# Fitting a helical minibinder to an AraC family ligand binding domain

The starting design is a 63-residue minibinder that lays its second and third helices across strands and loops of the target, an AraC family ligand binding domain-containing protein from Clostridioides difficile.

Target sequence: MNTLKHESVNIHDDIGVKLYLSIDNGSFTVKHWHYSLEVILILNGSFNLFIDNERLNLKENDLIILNPKQIHSAICSDGNESIVLQIPYKFLEENIPNINELRINYKELLTDTDNTNVNKLKNTLNELYKIYSKEPQLYILYSKILLYEFLYILYVNYSI

Starting design: SKVEELKAKLRAILSKGLSWEEFEDALEEIFLEAEASGLSEEEKEEFRKVLKEVIREFEKQNQ

Helix 2 lies over the target's Phe28, Val30, Lys31, Phe50 and Ile75, while helix 3 runs past its Asn25, Gly26 and Ser77. All structures and binding effects here are a prediction model's presumably reasonable guesses, and none has been measured.

## Helix 3 and the aromatic side chains of helix 2

The first mutant has leucine in place of Glu28 on helix 2, with tyrosine in place of Ile55 and aspartate in place of Glu59 on helix 3. The calculation strongly disfavors it. Originally, Glu28 hydrogen bonds to the target's Lys31 backbone, Ile55 rests against its Ile75, and Glu59 bonds to its Ser77. The mutant has no reliable placement, so its contacts cannot tell us which change matters.

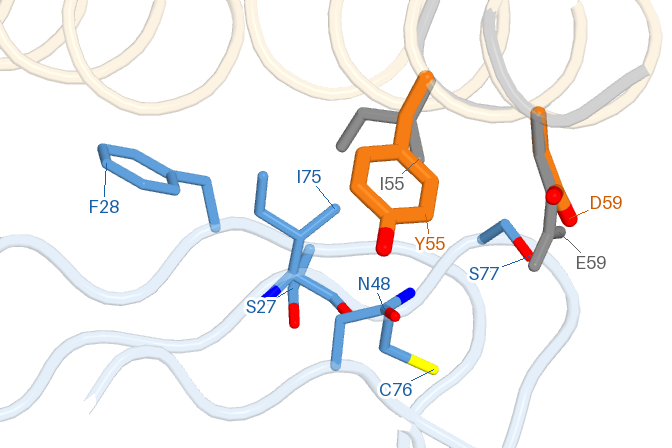
Tyr55 and Asp59 overlaid on the earlier pose near target Ile75 and Ser77, with old side chains gray, new ones orange and target residues blue. Here and below, any dashes link polar atoms that lie close in one sampled model; some don't hold up in repeat predictions, and the text doesn't count them.

Valine in place of Ile55 and asparagine in place of Arg56 leave predicted binding about the same. Valine keeps the target's Ile75 and exchanges its Ser27 and Ser77 for Gly26. Asparagine trades a salt bridge with target Asp78 for backbone hydrogen bonds to that residue and target Asn25, perhaps an even exchange. The starting design stays.

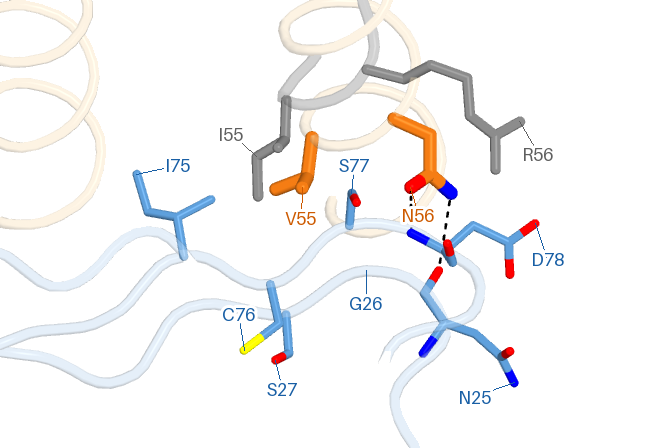
Val55 and Asn56 beside target Asn25, Gly26, Ile75 and Asp78.

With glutamine in place of Trp20 on helix 2 and histidine in place of Arg56, the mutant is a far poorer predicted binder. Tryptophan spans the target's Asn48, Phe50, Arg55 and Ile75, a surface that small, polar glutamine probably cannot cover. The pose is now uncertain, and histidine may contribute.

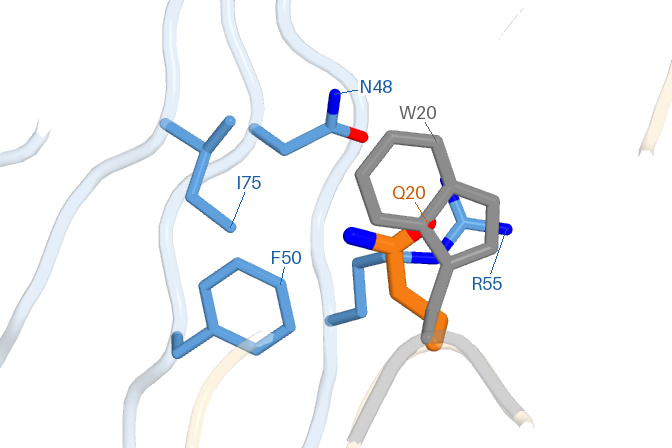
Gln20 overlaid on the earlier pose, near target Asn48, Phe50, Arg55 and Ile75.

Glutamate in place of Leu27 and leucine in place of Phe31, both on helix 2, are heavily disfavored by the calculation. The original pair flanks the target's Phe28, with Leu27 also meeting its Ile75 and Phe31 its Val30. No trustworthy pose emerges, but burying a charge in this greasy patch is plausibly costly.

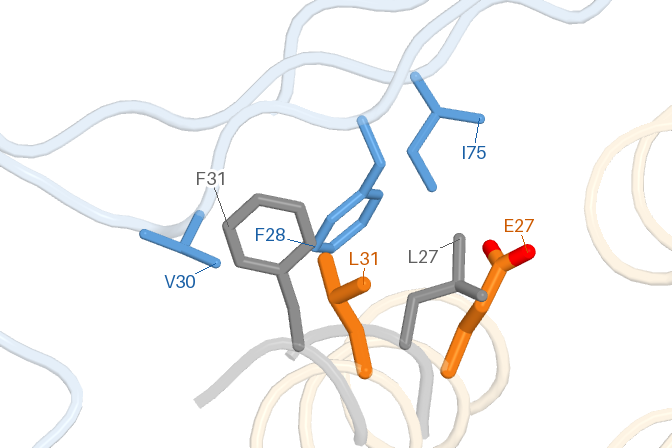
Glu27 and Leu31 with target Phe28, Val30 and Ile75.

## Around the target's Phe28 and Gly26

Asparagine in place of Glu28, together with arginine in place of Lys52 on helix 3, gives a better predicted binder. Asparagine lets go of the target's Val30 but keeps its Phe28 and the bond to its Lys31 backbone. Arginine retains target Gly26 and loses target Asn25, while the binder's Asp25 loses its salt bridge to target Lys31. These losses do not explain the gain, though a neutral amide may suit the aromatic neighbor better than a charge. This becomes the best design so far.

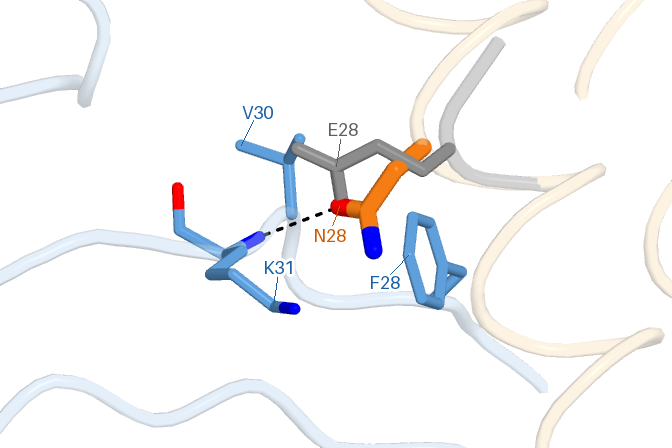
Asn28 beside target Phe28, Val30 and Lys31.

Lysine in place of Leu27 and lysine in place of Arg56 are strongly disfavored, and the model cannot place the binder with confidence. Arg56 only grazes the target's Ser77 at this stage, so the likelier cause is putting a charge where leucine lies against target Phe28 and Ile75.

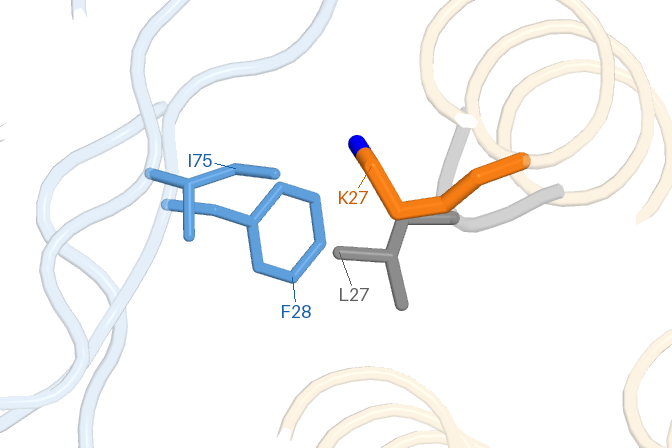
Lys27 near target Phe28 and Ile75.

The next mutant has isoleucine in place of Phe31, tyrosine in place of Leu51 on helix 3, and methionine in place of Glu59. It is a much poorer predicted binder. Isoleucine keeps the target's Phe28 and Val30, but tyrosine loses the contact Leu51 makes with that Phe28. Methionine touches target Ser77 without glutamate's hydrogen bond. A looser fit around the target's ring is one possible cause.

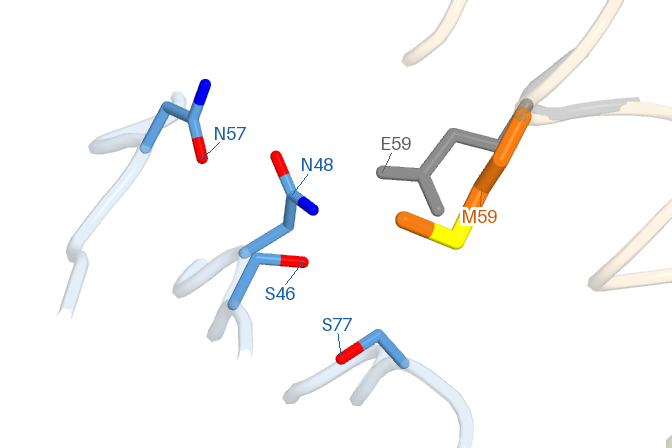
Met59 near target Ser46, Asn48 and Ser77.

Methionine in place of Leu27, leucine in place of Asn28 and arginine in place of Glu59 make a far poorer predicted binder, with no dependable pose. Methionine is nonpolar but may fit the target's Phe28 and Ile75 differently. Leucine's side chain cannot bond to the target's Lys31 backbone, and arginine reverses the charge beside its Ser77.

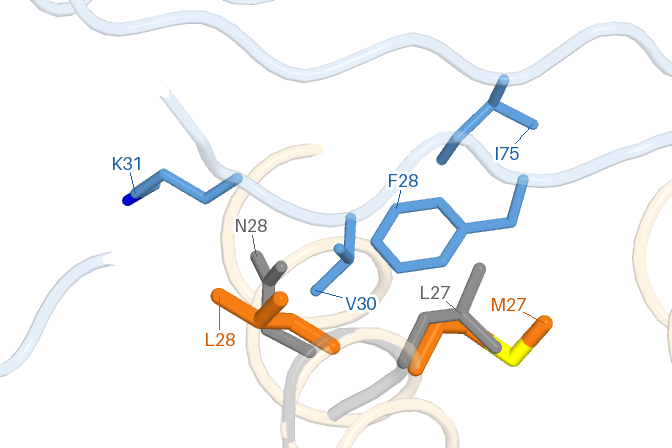
Met27 and Leu28 overlaid on the earlier pose, near target Phe28, Lys31 and Ile75.

The calculation also sharply disfavors lysine in place of Trp20 with glutamine in place of Asn28. Glutamine lengthens the amide that meets the target's Lys31 backbone, while lysine removes the broad ring over its Phe50 and Ile75. The placement is again doubtful, and losing the ring seems the larger disturbance.

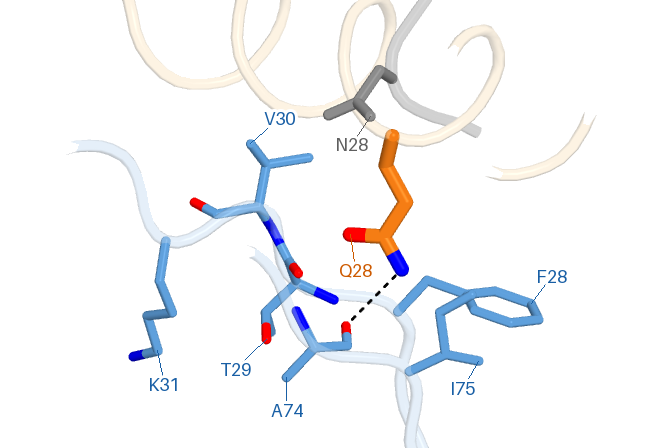
Gln28 near target Phe28, Val30 and Lys31.

Threonine in place of Ser19, tyrosine in place of Phe31 and glutamine in place of Glu45 make no clear difference to the calculation and are not kept. Positions 19, in a loop, and 45, on helix 3, have no lasting target contact before or after. Tyrosine preserves the ring against target Phe28 and Val30, apparently with room for its hydroxyl.

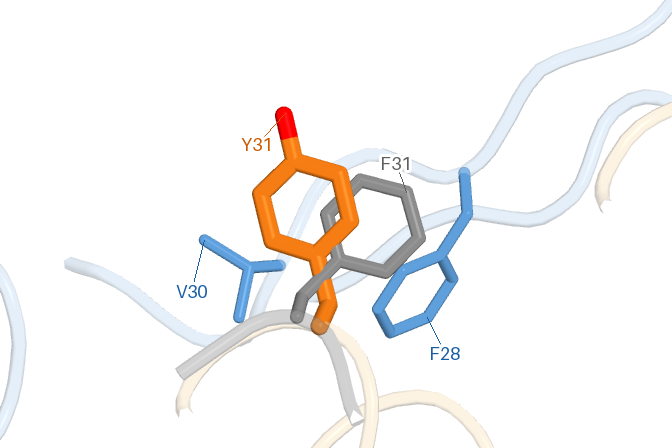
Tyr31 against target Phe28 and Val30.

## Near the target's Ile75 and Lys31

Leucine in place of Phe23 on helix 2, with glutamate in place of both Arg52 and Arg56, yields a poorer predicted binder. Leucine still meets the target's Ile75, and Glu52 lies against its Asn25 and Gly26, but Glu56 loses the faint contact with its Ser77. The binder's Glu24 also gives up its salt bridge to target Lys31. Added negative charge near target Asp78 could be unhelpful.

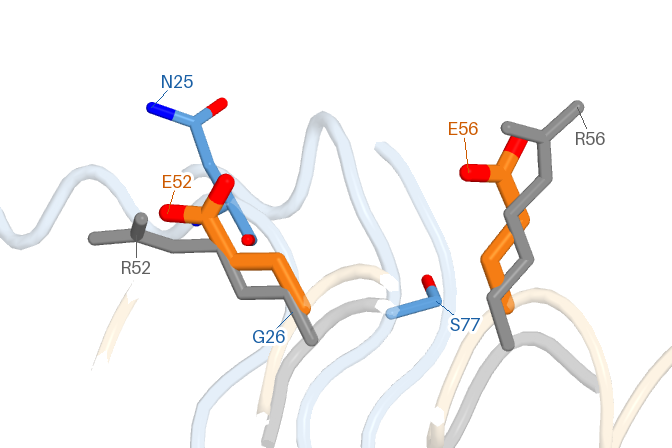
Glu52 and Glu56 near target Asn25, Gly26 and Ser77.

Tyrosine in place of Phe23 and isoleucine in place of neighboring Glu24 are strongly disfavored by the calculation. Tyrosine keeps the target's Ile75, although the binder's Trp20 loses it. Isoleucine reaches target Phe28, Phe50 and Ile75, but forfeits glutamate's salt bridge to target Lys31 and hydrogen bond to target Ser73. The extra nonpolar contact seemingly cannot replace those polar links.

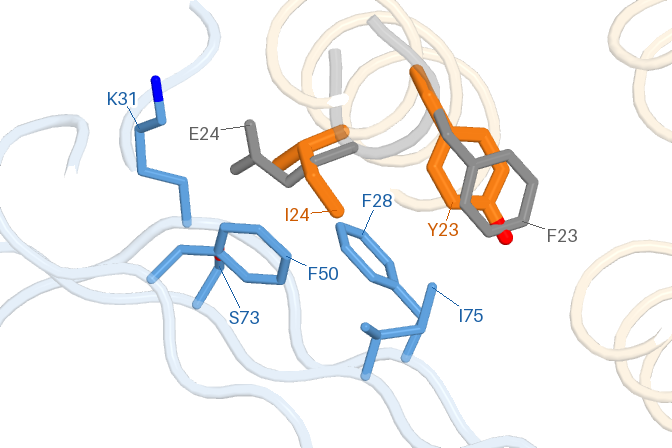
Tyr23 and Ile24 among target Phe28, Lys31, Phe50, Ser73 and Ile75.

A mutant with tyrosine in place of Leu27 and histidine in place of Asn28 is a much poorer predicted binder. Both add rings where smaller side chains meet the target's Phe28. Crowding is plausible, though the pose is too uncertain to show it.

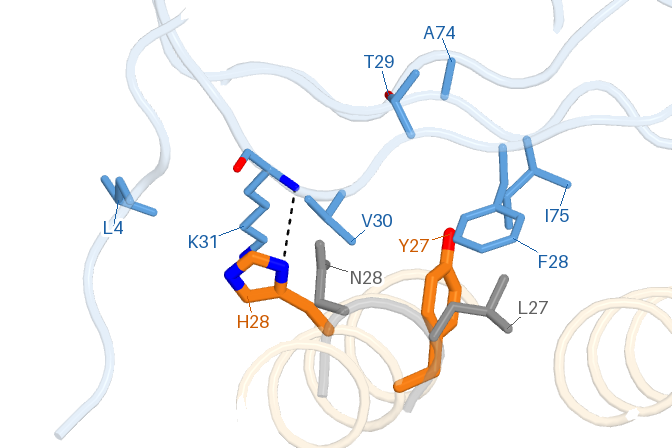
Tyr27 and His28 near target Phe28, Lys31 and Ile75.

## The edges of the interface

Asparagine in place of Asp25 on helix 2 and isoleucine in place of Arg52 are favored by the calculation, giving a new best design so far. The binder's position 25 just brushes target Lys31 either way. Isoleucine keeps target Gly26 and adds Ser27, suggesting that a compact nonpolar side chain sits well there. The binder's Glu24, Leu32 and Arg56 also settle against target Ile75, Val30 and Ser77, respectively.

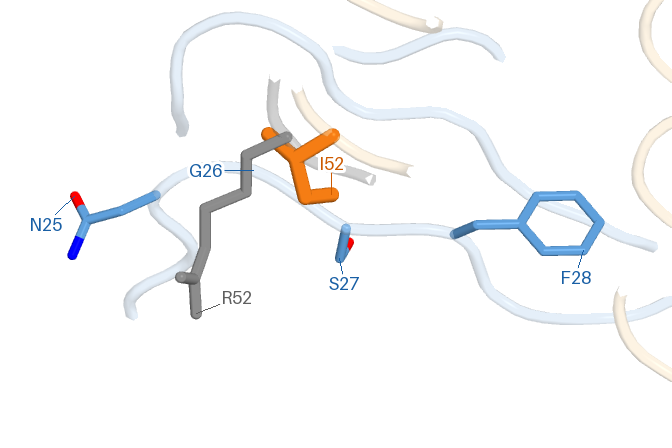
Ile52 beside target Asn25, Gly26 and Ser27.

Leucine in place of Asn28 and serine in place of Ile52 produce a far poorer predicted binder. Leucine touches the target's Phe28 and Val30 but loses the bond to its Lys31 backbone. Serine gains a bond to the target's Asn25 backbone while abandoning its Gly26 and Ser27, and the binder's Arg56 loses its backbone bonds to target Asn25 and Ser77. Either substitution could be responsible.

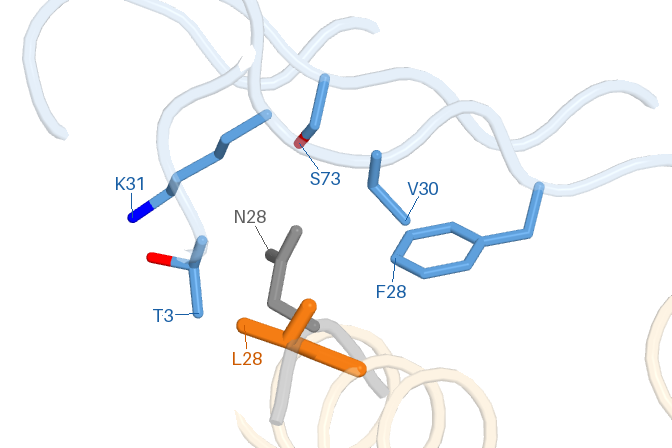
Leu28 near target Phe28, Val30 and Lys31.

Isoleucine in place of Glu21 on helix 2, lysine in place of Arg56 and glycine in place of Glu59 give a better predicted binder, and all are kept. Glu21 has no consistent partner, whereas isoleucine reaches the target's Phe50, Glu54 and Arg55. Lysine keeps the bond to the target's Asn25 backbone, but both helix 3 substitutions give up bonds to its Ser77. The wider nonpolar patch beside the binder's Trp20 may outweigh these losses.

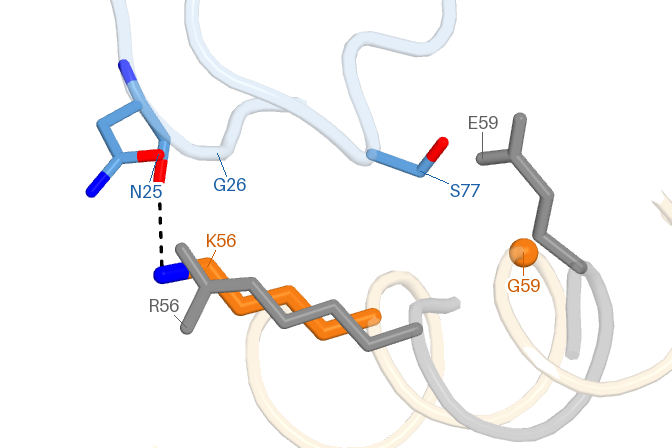
Lys56 and Gly59 near target Asn25, Gly26 and Ser77.

## What this target wants from a binder

That last mutant is the best overall, a far better predicted binder than the starting design, with a confidently modelled interface.

Final design: SKVEELKAKLRAILSKGLSWIEFENALNEIFLEAEASGLSEEEKEEFRKVLIEVIKEFGKQNQ

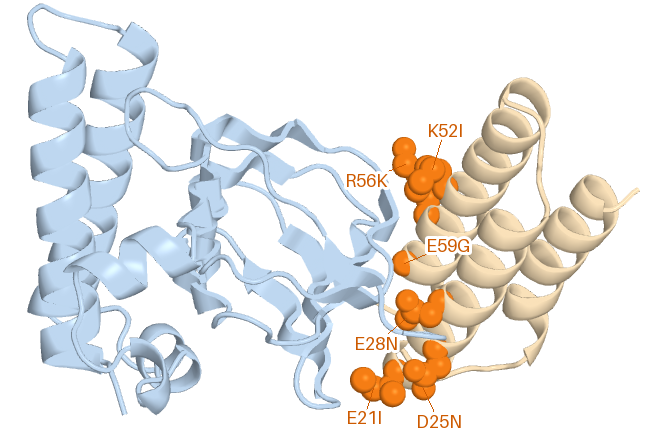
The final complex, with the target pale blue, the binder pale orange and side chains that differ from the start as orange spheres.

The predictions favor a nonpolar core over the target's Phe28, Val30, Phe50 and Ile75. On the binder, that means tryptophan at 20, phenylalanine at 23, leucine at 27 and 51, phenylalanine or tyrosine at 31, and isoleucine or valine at 55. Isoleucines at 21 and 52 extend this surface.

Beside the core, they favor glutamate at 24 for the target's Lys31 and Ser73, and asparagine at 28 for its Lys31 backbone. Binder position 56 accepts several polar side chains that can reach the target's Asn25 backbone, and the hydrogen bond from position 59 appears dispensable.

The calculation argues against replacing the binder's Trp20, adding charge or bulk at 27, making 24 or 28 nonpolar, and placing acids at both 52 and 56. Since every mutant combines substitutions, each of these preferences is an inference.